Fitting a nanobody to a greasy strand flanked by charges

How does a binder cover oily side chains, satisfy backbone hydrogen bonds and accommodate both positive and negative charges, all on one small surface? That is the problem posed by this site on a T9SS type A sorting domain-containing protein from Barnesiella intestinihominis. All structures and binding effects described here are computational predictions, not laboratory measurements.

Target sequence: MRIYPTTVSGELFVCGAESPIYICNLAGHIVSIIDTTEEITVVDMSRLVAGVYLVRTGDKVVRLVKL

Starting nanobody: QVQLVESGGGLVQAGDSLRLSCAASGRTPKIHSDGWFRQALGKEREFVAVILGGSGSTYYTDSVKGRFTISRDNAKNTVYLQMNSLKPEDTAVYYCARVPYRGGQVIPDADYFDYWGQGTQVTVSS

In silico complex, binder last:
């Protein structure tokens, strides 16, 4: 799994993810759920407050920063 | 325009089960995600469960995980919430909600959903 950009304001692109994709805050709360059938998944980050988030898919976790 | 109507609420004892139904009528997006929210007296409406458009993947708030099951029958345009092992803290008005497909993404927040039912009361006595 790869994500870009890792510092994001609008759209996050997630490659090679298993469905579903969870966006979690650092407290462990799920703040977005994404179902994907695509090779590259576009995630709308614009409704989330600025901060650090974890992108979870399957057993993989990647950190990202929302501006 | 879509109309959502909940049914199946009632008064039950702790440990009982209930099945809520949410029948949709009118014009609705072909692909949509559906959720259940609840509002206890004096509290804000909180997320309970969602079933995503596309794959049909489900997510639950922690307090109901393992006890509640959301499902959907697309032929009947109906969404269900099977509630097992009910507790007094599950007492609330339960609302179904719907949002059009948005790339398979759902934010489990009431402000994210576009269409709402009128609610059905669930009361669980101890």
């Amino acid at each position: 799994m790869r994500i870009y950009p890792t510092t994001v304001s609008g759209e996050l692109f997630v490659c090679g993810a298993e469905s579903p994709i969870y966006i979690c805050n650092l407290a462990g709360h799920i703040v977005s759920i994404i179902d994907t059938t695509e090779e590259i998944t576009v995630v709308d980050m614009s409704r989330l407050v600025a901060g650090v988030y974890l992108v979870r898919t399957g057993d993989k976790v990647v950190r990202l920063v929302k501006l | 325009q879509v109309q959502l109507v909940e049914s199946g609420g009632g008064l039950v004892q702790a440990g009982d089960s209930l099945r809520l139904s949410c029948a949709a009528s009118g014009r609705t997006p072909k692909i949509h995600s559906d959720g259940w929210f609840r509002q206890a007296l004096g509290k804000e409406r909180e997320f309970v469960a969602v079933i995503l458009g596309g794959s049909g993947s489900t997510y639950y708030t922690d307090s109901v995980k393992g006890r509640f099951t959301i499902s959907r029958d697309n032929a009947k345009n109906t969404v269900y919430l099977q509630m097992n092992s009910l507790k007094p803290e599950d007492t609330a008005v339960y609302y179904c909600a719907r949002v059009p497909y948005r790339g398979g993404q759902v934010i489990p927040d009431a402000d994210y959903f576009d269409y709402w039912g009128q609610g059905t009361q669930v009361t669980v006595s101890s």

Numbering runs sequentially along each chain and follows no antibody scheme. The site centres on the target's V31, S32, I33 and I34 strand, with I30 and the acidic D35 at either end and D44 and R47 nearby. The nanobody approaches with CDR2 and CDR3. Every edit is to the binder, and each candidate is built on and compared with the incumbent, the best design so far.

Is L52P+Y59S+V106A+I107L predicted to bind more weakly than the starting design, or more strongly? In CDR2, L52 rests against target D35, and Y59 covers target Y22, I30 and I33. In CDR3, V106 makes a backbone hydrogen bond with target I33, and I107 leans on target R47.

Result: Much more weakly, by prediction. No reliable bound arrangement emerges. Smaller side chains and a backbone-constraining proline could each hurt, but their effects cannot be separated.

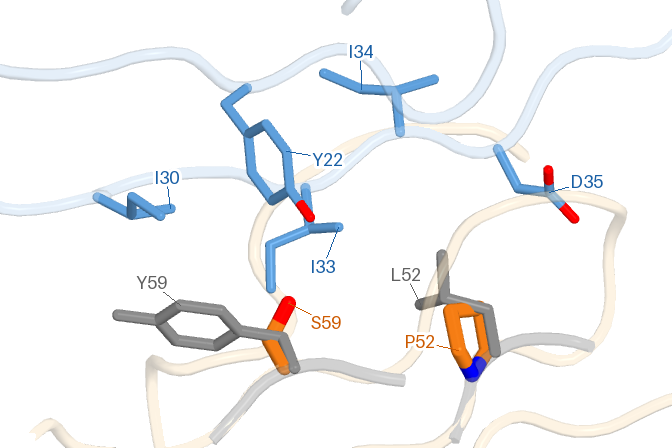
Binder edits Y59S and L52P, overlaid on the earlier pose near target Y22, I30, I33, I34 and D35, with old side chains gray, new ones orange and target residues blue. The close-ups each come from a single predicted structure, whose polar contacts are dashed; the description keeps to bonds found in a majority of the models.

How does I107L alone, at the contact with target R47, affect the bound state?

Result: Its predicted stability is essentially unaltered, so the incumbent stays. Leucine keeps R47 and adds target S32, while binder V106 settles against target I33. These similarly sized hydrocarbons seem interchangeable here.

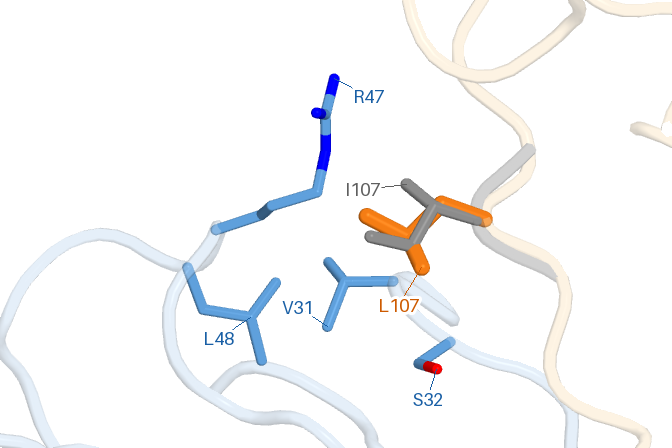
Binder I107L beside target V31, S32, R47 and L48.

What is G53H likely to do to predicted binding? This CDR2 glycine only grazes target D35.

Result: Likely nothing, and the edit is dropped. Histidine also just grazes D35, so its ring apparently finds little to engage.

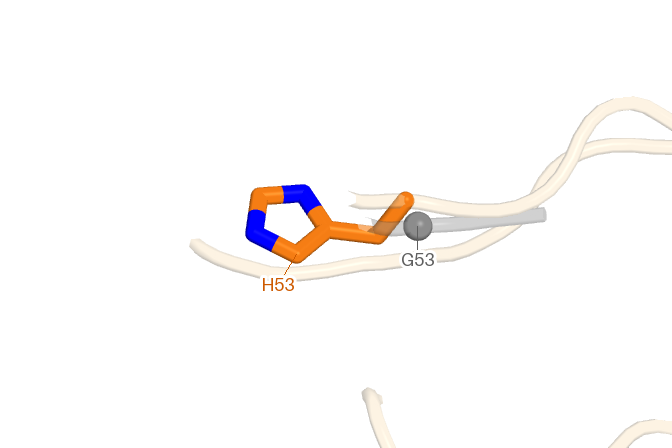
Binder G53H, with no target residue close enough to draw.

Is G54L+S57R+Y59F+I107L harmful or helpful to the complex? In CDR2, G54 brushes target D35, S57 brushes target S19 and D35, and Y59 covers target Y22, I30 and I33. I107 meets target R47.

Result: Roughly neutral in the prediction, so the incumbent holds. L54 finds no lasting partner, R57 reaches target P20, and L107 again adds target S32. F59 keeps Y22 and I33, suggesting that the tyrosine hydroxyl is dispensable.

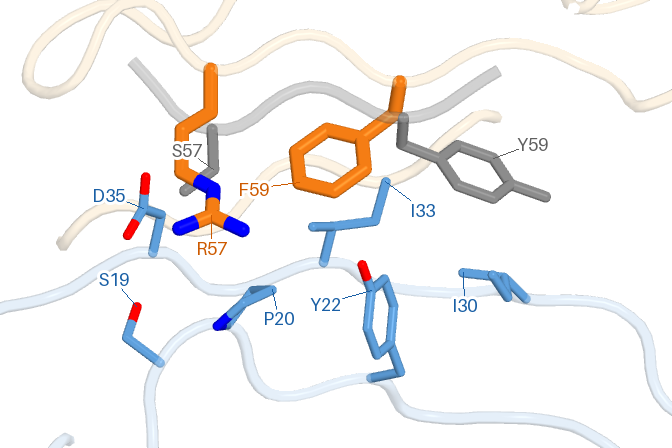
Binder Y59F and S57R near target S19, P20, Y22, I30, I33 and D35.

How is G53S+G104H+Q105F+I107P expected to bind compared with the incumbent? G53 skims target D35, CDR3's G104 pairs backbones with it, and I107 touches target R47. Q105 lies against target I34 and D44, hydrogen bonding to target S32 and the D44 backbone.

Result: It is predicted to bind far more weakly, with no dependable pose. Phenylalanine cannot replace glutamine's side-chain hydrogen bonds, and proline may distort the loop, though neither explanation is tested alone.

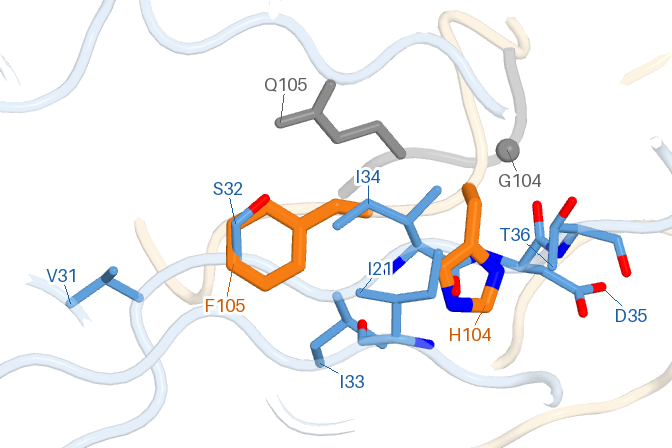
Binder Q105F and G104H, overlaid on the earlier pose near target V31 through T36.

Would V106Y be expected to bind more weakly or more strongly? The valine's backbone hydrogen bonds with that of target I33.

Result: Much more weakly, as modelled. This edit alone leaves the model without a convincing complex. Where the backbones pair so closely, there may be no room for a large ring.

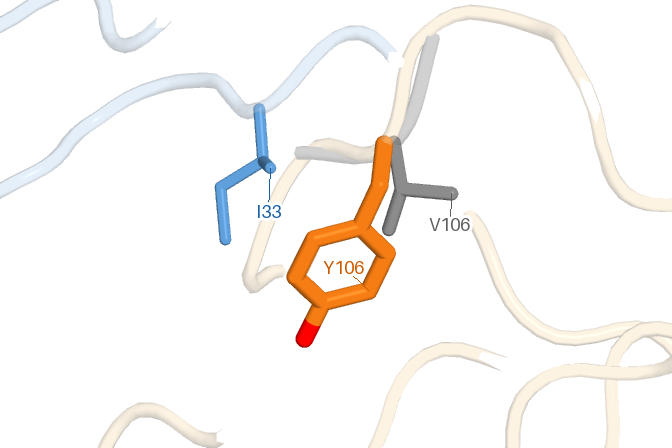
Binder V106Y beside target I33.

What does Y59F+G104Y+V106I+I107Q do to the bound state? Y59 covers target Y22, I30 and I33, G104 and V106 pair with the target backbone at D35 and I33, and I107 contacts target R47.

Result: Its computed stability is about the same, and nothing is carried forward. Both backbone pairings survive. Y104 adds contact with target I34 and a hydrogen bond to the target V42 backbone, I106 nestles against I33, and F59 trades I30 for target P20. However, Q107 only brushes its neighbours and binder Y112 loses R47, so gains and losses may cancel.

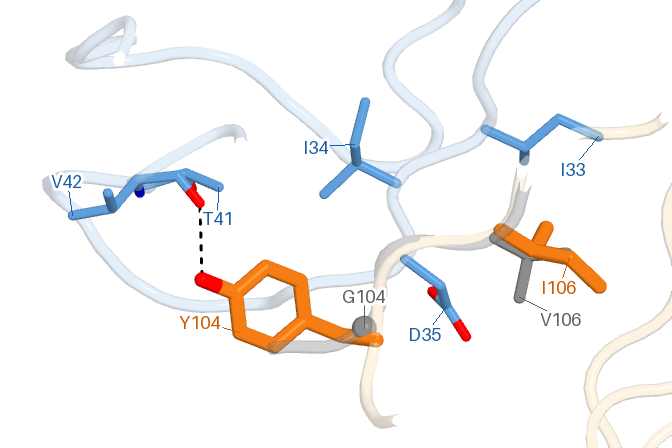
Binder G104Y and V106I near target I33, I34, D35, T41 and V42.

What is G103S+V106T+D111K+Y112D likely to do to binding? Within CDR3, G103 grazes target I34 and D35, V106 pairs with target I33, D111 skims target R47, and Y112 lies against that arginine.

Result: It is predicted to diminish it, so the incumbent remains. D112 forms a salt bridge with R47, T106 keeps its backbone bond, and binder Y101 gains a hydrogen bond to D35. But K111 has no regular partner, binder Y59 loses target I30, and binder P108 loses target V31. The polar gains perhaps fail to repay the lost hydrophobic contact.

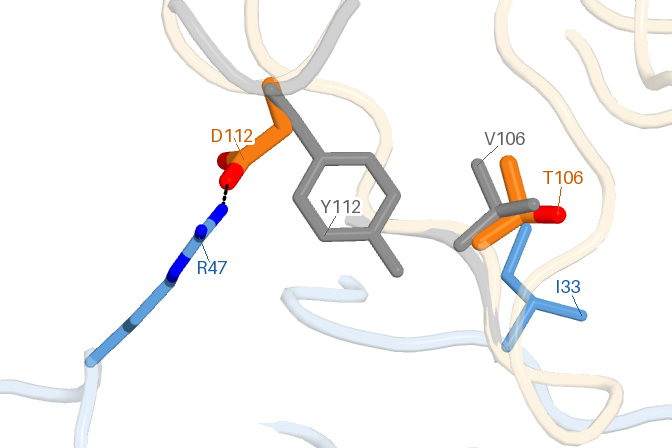
Binder V106T and Y112D with target I33 and R47.

Is Y59L+Y112Q harmful or helpful? Y59 spans target Y22, I30 and I33, while Y112 rests on target R47.

Result: Neither, by prediction, and both tyrosines stay. L59 retains the two isoleucines, and Q112 hydrogen bonds to R47. Neither position appears to require an aromatic ring.

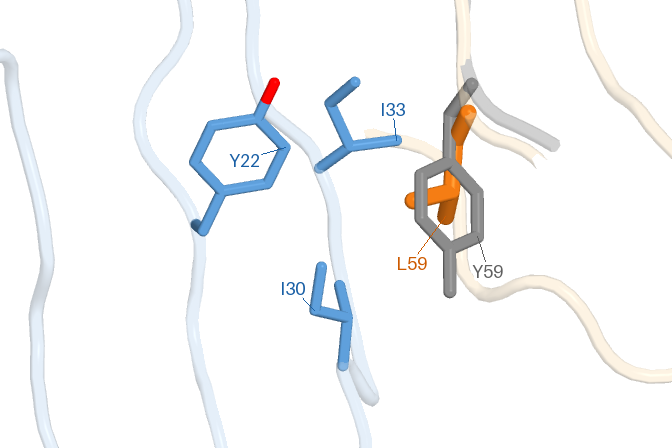
Binder Y59L near target Y22, I30 and I33.

How is L52I+G54R expected to bind relative to the incumbent? L52 sits against target D35, which G54 only brushes.

Result: It is predicted to bind more tightly and becomes the incumbent. I52 keeps D35, while R54 makes no persistent contact. Binder S57 gains a hydrogen bond to D35 as binder S55 loses its backbone bond there, and binder Y59 shifts from target I30 to P20. Positive charge near the aspartate might help, but the contacts do not clearly explain the gain.

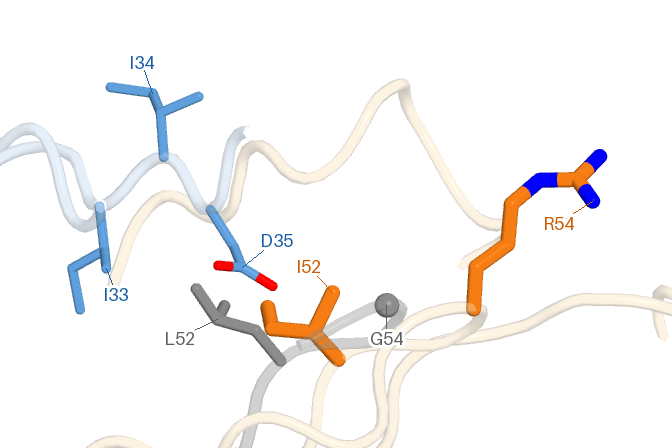
Binder L52I and G54R near target I33, I34 and D35.

Is Y59K predicted to bind more weakly or more strongly? In the new incumbent, Y59 lies on target P20 and I33.

Result: Far more weakly, according to the prediction. Lysine still reaches I33 and touches target Y22, but it probably pays for bringing a charge onto a greasy patch that tolerated phenylalanine and leucine.

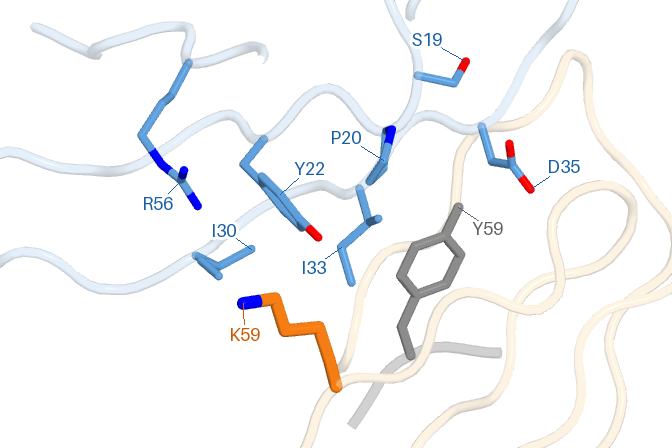
Binder Y59K among target S19, P20, Y22, I30, I33, D35 and R56.

How does S55N+V106M affect the bound state? CDR2's S55 hydrogen bonds to target D35, and V106 pairs with the target I33 backbone.

Result: It is greatly destabilised in the model, which settles on no trustworthy pose. Both side chains grow at close contacts, and either could be responsible.

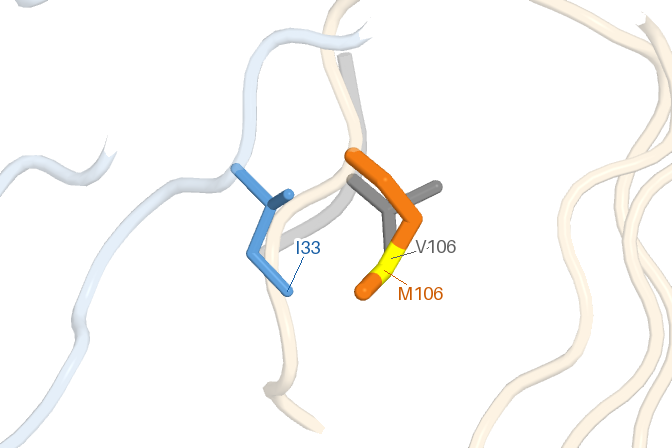
Binder V106M beside target I33.

What is S55H+G104L likely to do to binding? Both original residues hydrogen bond to target D35, G104 through its backbone.

Result: It is expected to diminish it sharply. L104 preserves the backbone bond and presses against target D35 and T36. H55 touches target D35 and T37 but lacks serine's hydrogen bond. That loss is a plausible cause, especially as a bulky tyrosine was tolerated at 104, though leucine may contribute.

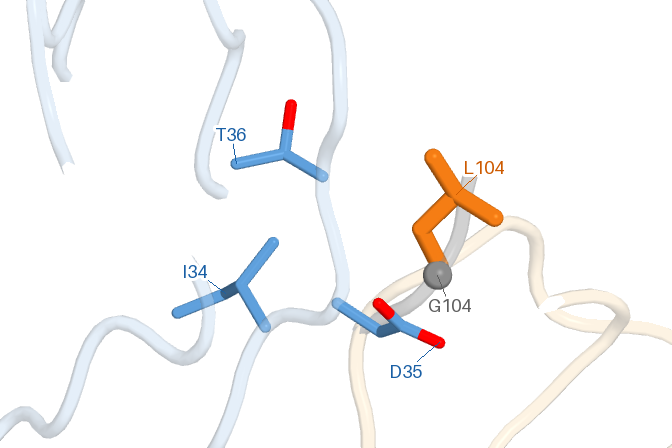
Binder G104L near target I34, D35 and T36.

Is S55N+S57Y+G104M+Y112A harmful or helpful? S55, S57 and G104 all hydrogen bond to target D35, and Y112 covers target R47.

Result: Very harmful, according to the prediction, with no credible complex to inspect. Changing three partners of D35 at once may dismantle its hydrogen-bond network, but no single edit can be blamed.

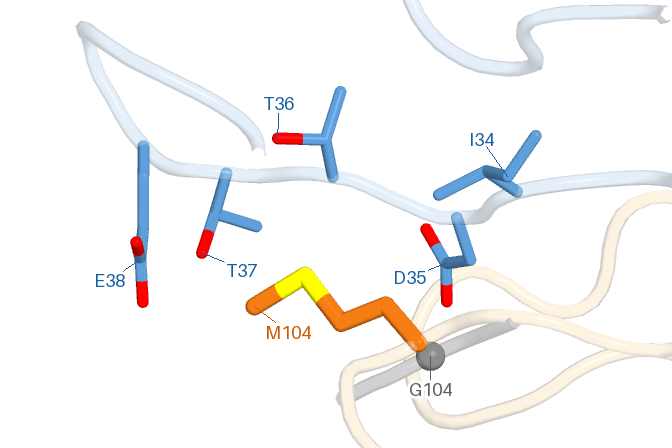
Binder G104M near target I34, D35, T36, T37 and E38.

How is P29A+I52L+I107L+P108L predicted to bind compared with the incumbent? P29, in CDR1, has no consistent target contact. I52 touches target D35, I107 target R47, and CDR3's P108 target V31.

Result: It is expected to bind more tightly and takes over as incumbent. L108 spreads across target I30, V31 and I33 and forms a backbone hydrogen bond with V31. Unlike proline, leucine has a backbone NH to donate, making this an attractive explanation, though the edit is not isolated. The restored L52 reaches I33 as well as D35, L107 adds target L48, and A29 stays clear. Binder V106 gains a backbone bond to target S32, while binder S57 loses its bond to D35.

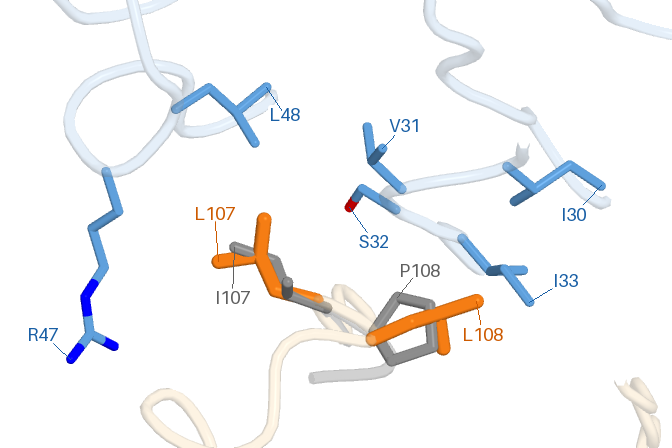
Binder P108L and I107L near target I30, V31, S32, I33, R47 and L48.

Would I31R be expected to bind more weakly or more strongly? The binder's I31, in CDR1, has no sustained contact with the target.

Result: More strongly, as modelled, and this candidate becomes the incumbent. The arginine makes no sustained contact either. Longer-range electrostatics or a change in loop shape could contribute, but the contacts offer no explanation.

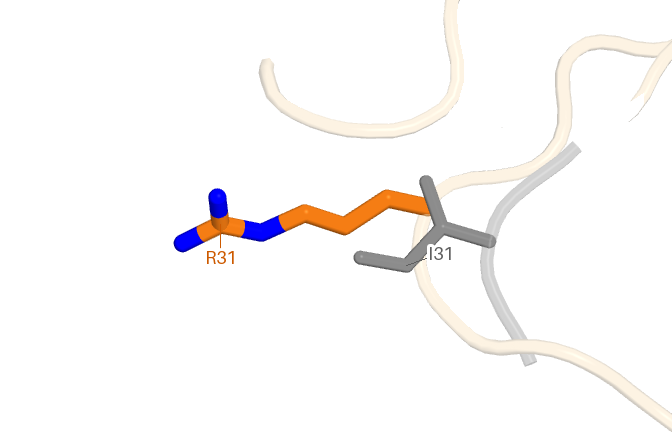
Binder I31R, with no target residue close enough to draw.

What does Y59R do to the bound state? Y59 now covers target I30 and I33.

Result: It is predicted to destabilise it, so tyrosine stays. Arginine keeps I33 and exchanges I30 for target Y22. As with lysine, a positive charge seems poorly suited to this hydrophobic surface.

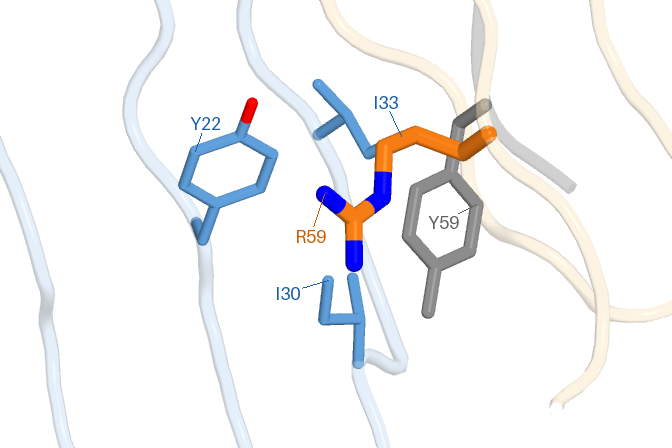
Binder Y59R near target Y22, I30 and I33.

The best design overall carries P29A+I31R+G54R+I107L+P108L, with position 52 back to leucine. It is predicted to bind far better than the start, and its interface is modelled with confidence. In this model, binder R54 does contact target D35 and T37, forming a salt bridge with D35 that was not evident when the edit first appeared.

Final nanobody: QVQLVESGGGLVQAGDSLRLSCAASGRTAKRHSDGWFRQALGKEREFVAVILGRSGSTYYTDSVKGRFTISRDNAKNTVYLQMNSLKPEDTAVYYCARVPYRGGQVLLDADYFDYWGQGTQVTVSS

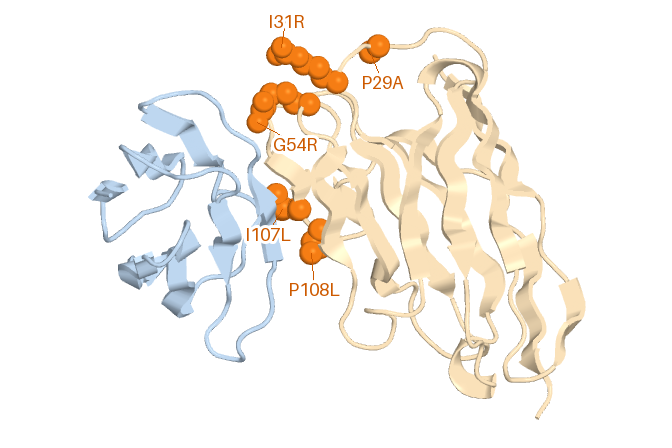
The whole final complex, with the target pale blue, the binder pale orange and side chains that differ from the start as orange spheres.

What does this target want from a binder? The predictions favor a CDR3 that pairs backbones along its strand, with binder positions 104, 106 and 108 meeting target D35, I33 and V31. They favor valine or isoleucine at 106, leucine at 108 to cover the hydrophobic patch, and leucine or isoleucine at 107 beside target R47. Binder Q105 is worth keeping for its hydrogen bonds to target S32 and D44, although it was never changed alone.

In CDR2, they favor an uncharged, hydrophobic side chain at 59 over target I33, and leucine or isoleucine at 52, serine at 55 and arginine at 54 around target D35. Arginine at binder position 31 is also favored, for unclear reasons. They argue against positive charge at 59 and tyrosine at 106, and more tentatively against replacing S55, since every candidate that did so also carried other edits.